Client: The target is the DeoR C-terminal sensor domain-containing protein from Helicobacter.

Target sequence: MIILNHSLLETLEIKLINTKEELENTLPSDFLVIGSLELAKFAKLQGIDYAFLGDGVTKALMASSLGAKYLLCKKLVFAKQMQKIAENYLLDMKIISIIHDEKEIEEIATDGIDGVIFWNN

Starting nanobody, numbered sequentially along the chain: QVQLQESGGGLVQPGGSLRLSCAASGSIVRLYTMGWYRQDPGKGRELVALISISGSTEYAGSVKGRFTISRDNAKNTVYLEMSSLKPEDTAVYYCNAERKDLGFGIKEFWGQGTQVTVSS

A model of the two together, with the target as the first chain:
């Protein structure tokens, strides 16, 4: 299981990017989160790795095709749905549930989700 | 896709000057550490010069004081100004873009190279 942004492991500077200008001003130390397919394409053209924030299957699959490394899921129902699809099609993109508490990890791991990220967005 | 294209190589006499250019796709020059490397046939690539995202520069000892790396973020282009050229500067010169994205890994891209020959 992948565990991101935990103080005992490695902390991340998570940056939600909303414009091309914001992406162009990012640092390598930033953990980039992108919520639009237009920006995902722009990041791909720059060779920049990113995590995609989404809640729809179509957008998530298009982000996978645009090279997203992670799909960040706000809801466990969506994460479970995308995990089944990712395994069926052997997607390289990893399915990551957004959590706020370590107690959430056990249920998510039991459901076979690729990972979790601690993020209070 | 990331693309790097070098130009400006050629034949020059000892003591001469050349300016190499590296035209990059997208916004690469402002997003990556850019560098020039050179390679003789059958040898590994050797660092010549670097320019960081912040604009800080570094040089190999063999070229310090003779070569200058610079960039133009608006033109998405990196330059290597070479002066007081010596026969030992003869090599294929490569443009490089490198970025270590925390939590994702290292991204590295190379150009095709441009030949510099310093000969009488």
């Amino acid at each position: 299981m992948i565990i991101l942004n935990h103080s005992l492991l490695e902390t991340l500077e998570i940056k939600l990017i909303n414009t091309k200008e914001e992406l162009e001003n990012t640092l390598p130390s930033d953990f980039l989160v992108i919520g639009s397919l237009e920006l995902a394409k722009f990041a791909k053209l720059q060779g920049i790795d990113y995590a995609f924030l989404g809640d729809g299957v179509t957008k998530a699959l298009m982000a996978s095709s645009l090279g997203a490394k992670y799909l960040l899921c706000k809801k466990l129902v969506f994460a479970k749905q995308m995990q089944k699809i990712a395994e069926n099609y052997l997607l390289d993109m990893k399915i990551i549930s957004i959590i706020h508490d370590e107690k959430e990890i056990e249920e998510i791991a039991t459901d076979g989700i690729d990972g979790v990220i601690f993020w209070n967005n | 896709q990331v693309q790097l294209q070098e130009s400006g190589g050629g034949l020059v006499q000892p003591g001469g000057s050349l300016r190499l250019s590296c035209a990059a796709s997208g916004s690469i020059v402002r997003l990556y550490t850019m560098g020039w490397y050179r390679q003789d046939p059958g040898k590994g690539r050797e660092l010549v010069a670097l320019i960081s995202i912040s604009g800080s520069t570094e040089y190999a000892g063999s070229v310090k004081g003779r070569f200058t790396i610079s960039r133009d973020n608006a033109k998405n282009t990196v330059y290597l100004e070479m002066s007081s050229l010596k026969p030992e500067d003869t090599a294929v010169y490569y443009c490089n873009a490198e970025r270590k994205d925390l939590g994702f890994g290292i991204k590295e891209f190379w150009g095709q190279g441009t030949q510099v020959t310093v000969s009488s």

Consultant: All structures and outcomes here come from computation, not from experiment.

Client: What does the first round's change, R99->G in the binder's CDR3, do?

Consultant: Predicted binding is much weaker, so the starting design remains the incumbent. R99 hydrogen-bonds to the backbone of target L27 and lies against target P28 and I48. Glycine has no side chain for either job, which may be why it yields no reliable pose.

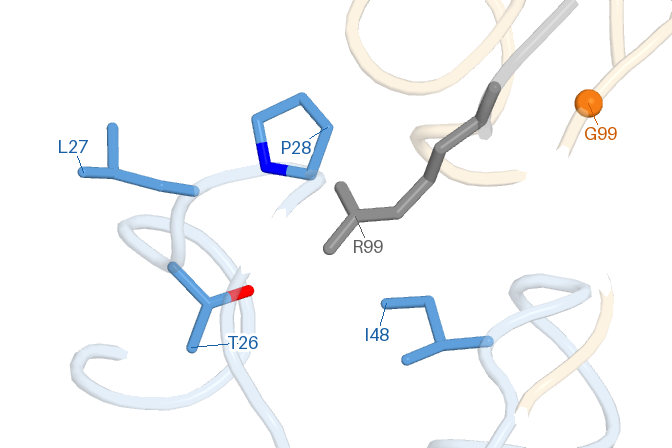
R99->G, with the old side chain gray, the new residue orange, and target T26, L27, P28 and I48 blue. Each close-up shows one of several predicted models, with close polar atoms joined by dashes; the text follows the consensus of the predictions, so the two can differ.

Client: And I28->Y, in CDR1?

Consultant: Predicted affinity falls sharply. Binder I28 rests against Q46 in a target helix. The variant cannot be placed with confidence, but an aromatic ring may be too bulky here.

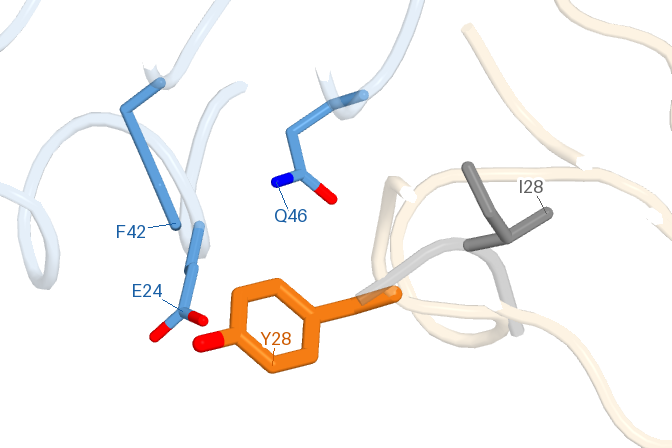
I28->Y laid onto the earlier design's pose, with target E24, F42 and Q46.

Client: What about I28->L?

Consultant: The modelled interface deteriorates, and the pose is uncertain. Leucine matches isoleucine in size and greasiness but branches farther from the backbone, so shape seems to matter beside target Q46.

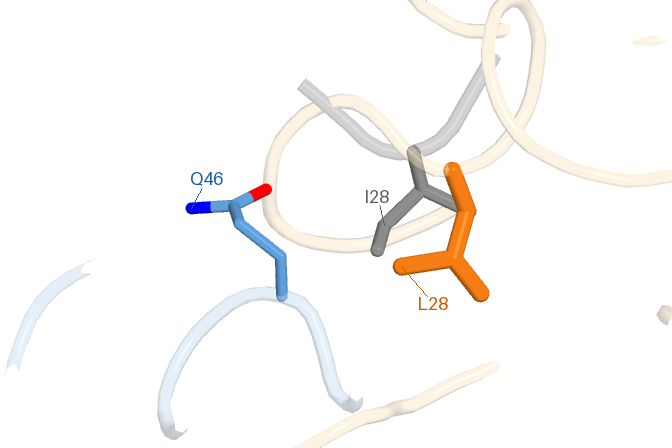
I28->L beside target Q46.

Client: And a polar residue there, I28->Q?

Consultant: Predicted binding is far weaker. Glutamine could in principle hydrogen-bond to target Q46, but no dependable arrangement emerges. A flexible polar chain appears to be a poor substitute for a compact hydrophobic one.

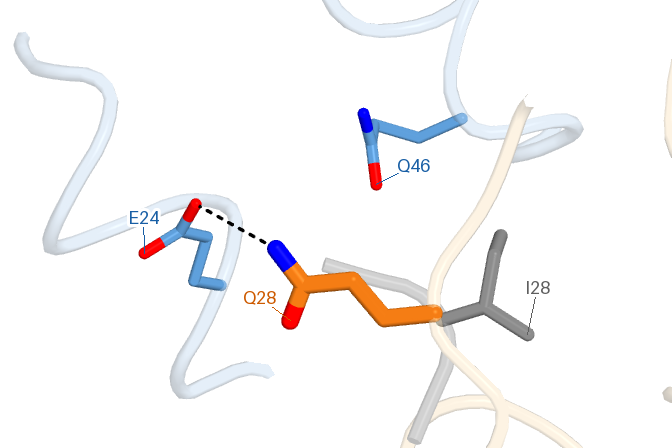
I28->Q with target E24 and Q46.

Client: How does I28->V fare?

Consultant: Predicted affinity rises, and this becomes the incumbent. Valine only grazes target Q46, and binder K107 now sits near the like-charged target K69, so the contacts don't explain the gain. Perhaps the loop prefers a residue that keeps isoleucine's branch next to the backbone with less bulk.

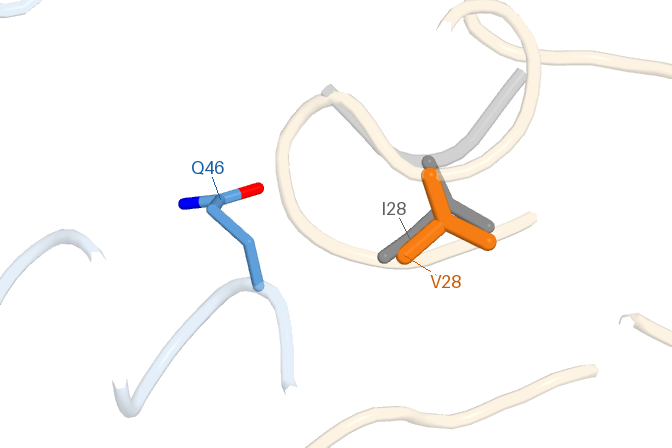
I28->V next to target Q46.

Client: What happens with L102->G in CDR3?

Consultant: Predicted binding is weaker than the new incumbent's. Glycine keeps the backbone hydrogen bond to target P28 and adds one to target D30, but gives up leucine's packing against target E10 and L12. Elsewhere, binder D101 gains packing and a hydrogen bond with target D49, while binder Y32 loses target I48 and binder G103 loses its bond to target Y70. The new contacts apparently don't repay the losses.

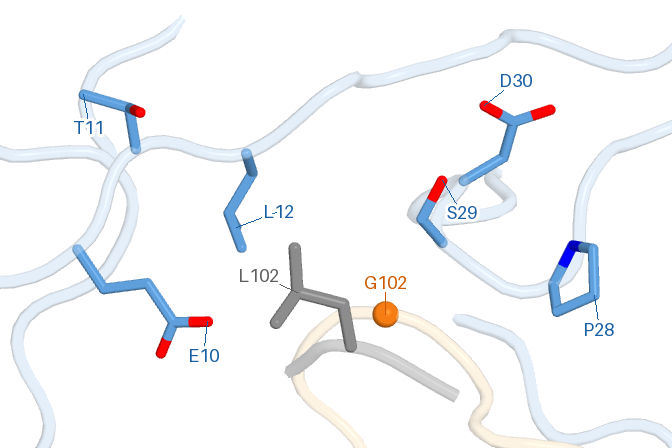
L102->G among target E10, T11, L12, P28, S29 and D30.

Client: And F104->L, in the same loop?

Consultant: Predicted affinity falls. The F104 ring nestles among target F31, D49, Y50, K69 and Y70. Leucine's placement is unresolved, but it probably covers this aromatic-rich patch less fully.

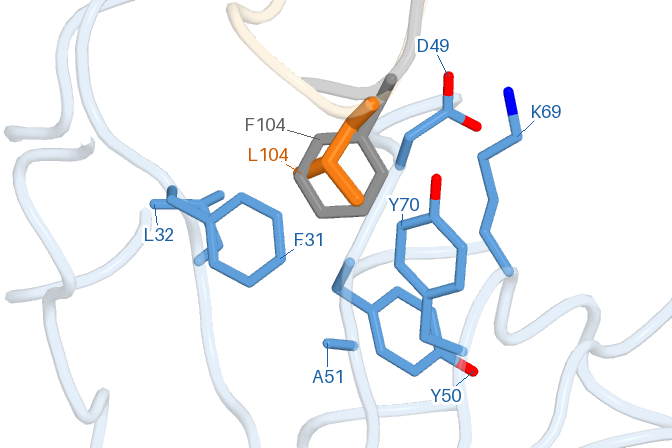
F104->L with target F31, L32, D49, Y50, A51, K69 and Y70.

Client: What does F104->I give?

Consultant: The modelled interface deteriorates badly, with no trustworthy pose. Isoleucine also lacks the flat ring, and its early branch may fit that patch more awkwardly. Hydrophobicity alone seems insufficient.

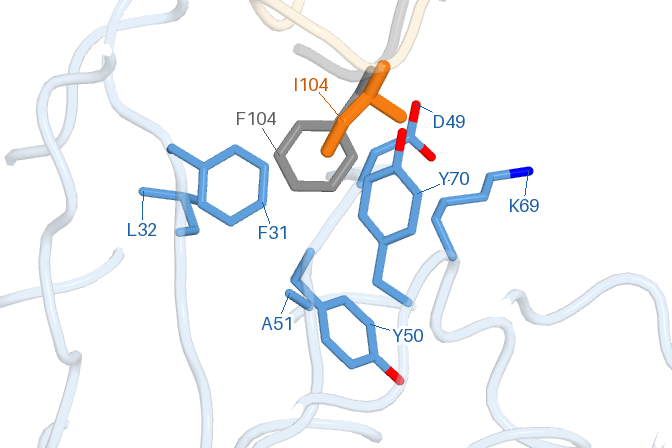
F104->I with target F31, L32, D49, Y50, A51, K69 and Y70.

Client: Back in CDR1, what about L31->I?

Consultant: Predicted binding is much weaker. Binder L31 fits against target E24, Q46 and I48. The variant's contacts are uncertain, but moving the branch plausibly spoils a close fit.

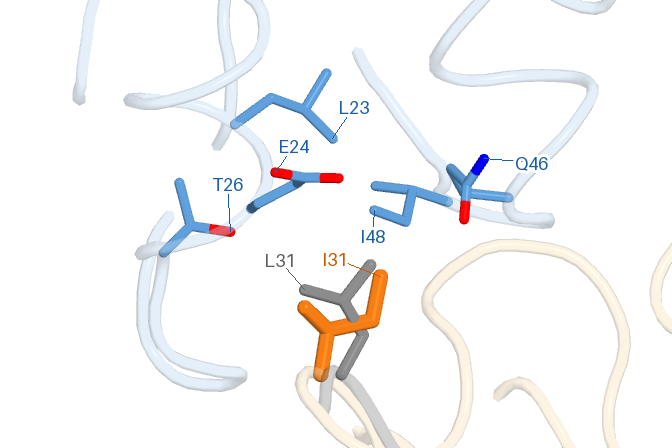
L31->I near target L23, E24, T26, Q46 and I48.

Client: And its neighbour, Y32->R?

Consultant: Predicted affinity falls steeply. Binder Y32 hydrogen-bonds to the backbone of target Q46 and G47 and leans on target I48. Arginine gives no convincing pose; although it can donate hydrogen bonds, it probably cannot mimic a hydroxyl held on a rigid ring.

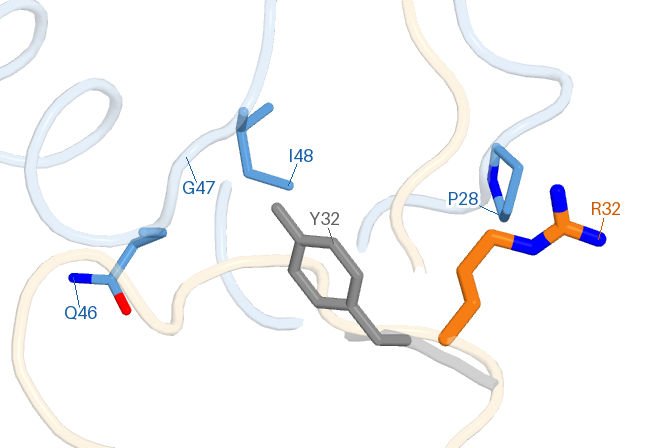
Y32->R laid onto the earlier design's pose, with target P28, Q46, G47 and I48.

Client: How does the round with L31->F go?

Consultant: The modelled interface deteriorates greatly, leaving the binder's placement in doubt. A ring may crowd the space leucine occupies by target E24, Q46 and I48. Together with the isoleucine result, this suggests that both size and shape matter.

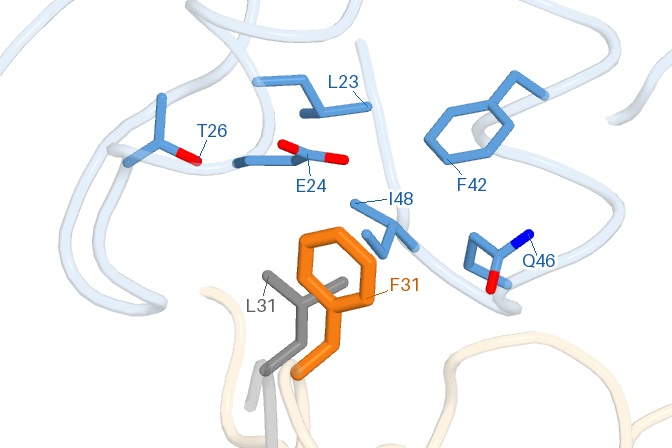
L31->F near target L23, E24, T26, F42, Q46 and I48.

Client: What about R99->S in CDR3?

Consultant: Predicted binding is far weaker, and no clear pose emerges. Serine can hydrogen-bond, but is probably too short to reach the target L27 backbone or cover target P28 and I48 as arginine does.

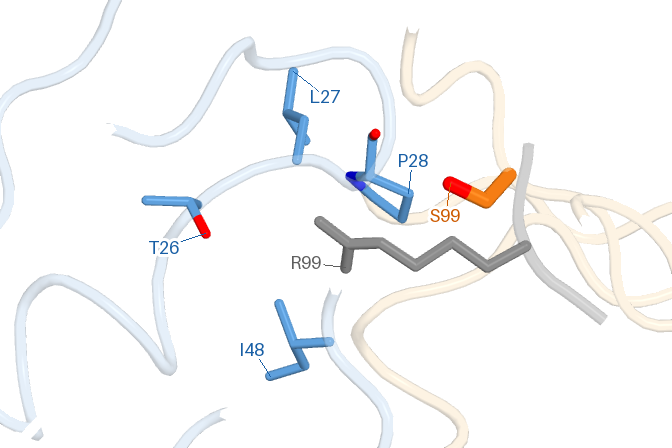
R99->S with target T26, L27, P28 and I48.

Client: And R99->N?

Consultant: Again predicted affinity falls a long way, with the geometry uncertain. Glycine, serine and asparagine all lack arginine's reach and positive charge, so either could be what this target loop favors.

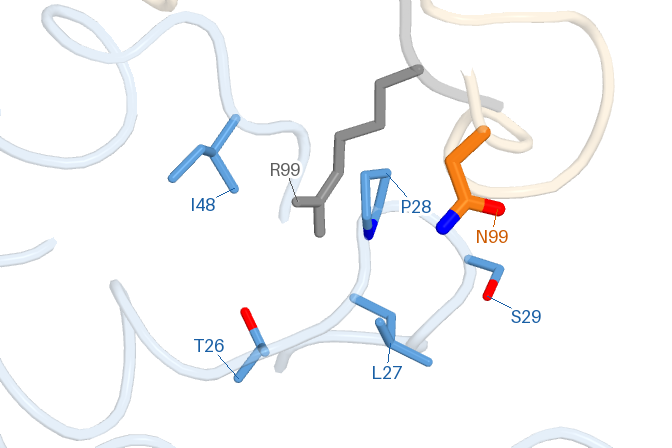
R99->N with target T26, L27, P28, S29 and I48.

Client: What does D101->Q, also in CDR3, do?

Consultant: The modelled interface improves greatly, and Q101 joins V28 in the incumbent. Binder D101 puts a negative charge near target D49, whereas neutral glutamine lies against that residue and hydrogen-bonds to its backbone. Binder R99 also gains a hydrogen bond to target T26, and binder K107 is no longer close to target K69. Trading repulsion for hydrogen bonds likely explains the gain.

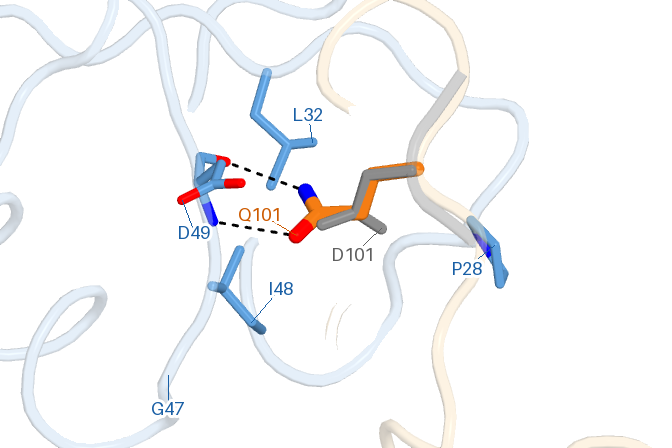
D101->Q with target P28, L32, G47, I48 and D49.

Client: And next door, L102->P?

Consultant: Predicted binding is weaker. Leucine touches target E10, L12 and S29 and makes a backbone hydrogen bond with target P28. Proline, which has no backbone NH, retains only the S29 contact. As with glycine, the lost packing is a likely cost.

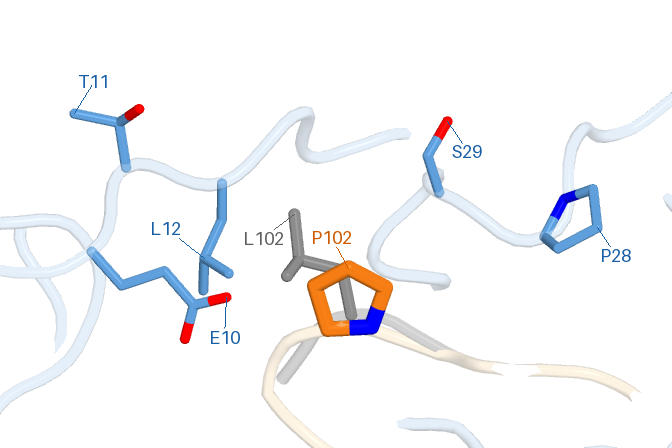
L102->P among target E10, T11, L12, P28 and S29.

Client: How about K107->R, farther along CDR3?

Consultant: Predicted affinity is essentially unchanged, and the incumbent keeps lysine. Both residues rest against target D49 and form a salt bridge with it, so either positive side chain seems to serve.

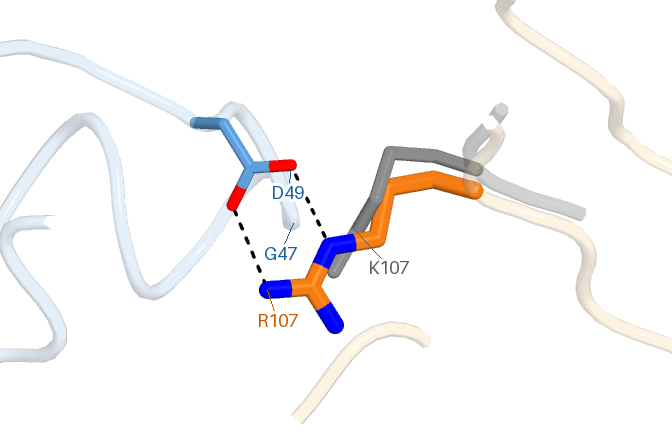
K107->R beside target G47 and D49.

Client: And I53->G, in CDR2?

Consultant: The modelled interface deteriorates severely. Binder I53 presses against target P28, while glycine makes no lasting contact. Framework V2 also loses touch with target Q46, suggesting that I53 helps seat the whole nanobody.

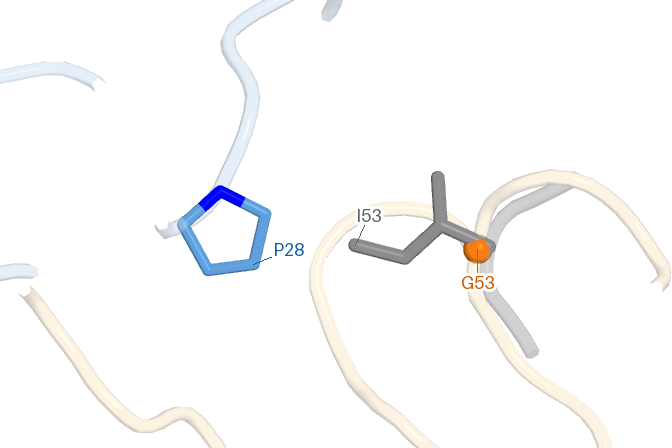
I53->G beside target P28.

Client: Which design comes out best overall?

Consultant: The one carrying I28->V and D101->Q. Its predicted binding is much stronger than the starting design's, though confidence in the modelled interface is moderate.

Final sequence: QVQLQESGGGLVQPGGSLRLSCAASGSVVRLYTMGWYRQDPGKGRELVALISISGSTEYAGSVKGRFTISRDNAKNTVYLEMSSLKPEDTAVYYCNAERKQLGFGIKEFWGQGTQVTVSS

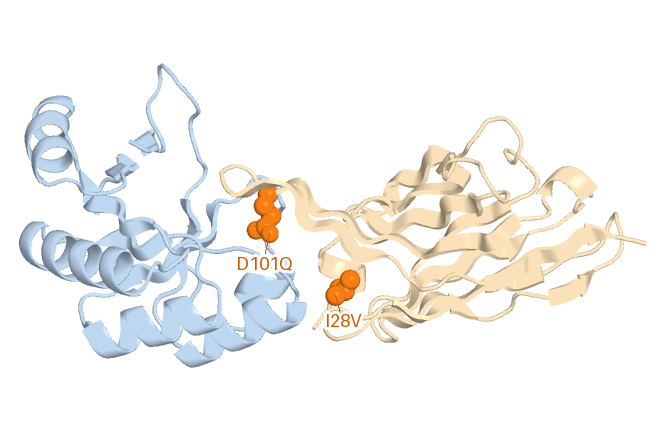
The final complex, with the target pale blue, the binder pale orange, and the changed side chains V28 and Q101 as orange spheres.

Client: So what does this target want from a binder?

Consultant: The predictions favor a CDR3 with a long, positive R99 along the target loop from T26 to P28, a leucine at 102 reaching target E10 and L12, and an aromatic F104 on the patch around target F31, Y50 and Y70. Near target D49, they favor a neutral hydrogen-bonding glutamine at binder position 101 and lysine or arginine at 107.

In the binder's other loops, they favor a small branched valine at 28, leucine's particular shape at 31, tyrosine at 32 to engage the target backbone, and a hydrophobic I53 against target P28.

They argue against placing an acid beside target D49, putting rings at binder positions 28 or 31, and shortening the side chains at 53, 99, 102 or 104. Even swaps between leucine and isoleucine lower predicted affinity in CDR1, so similar chemistry appears to be no substitute for fit.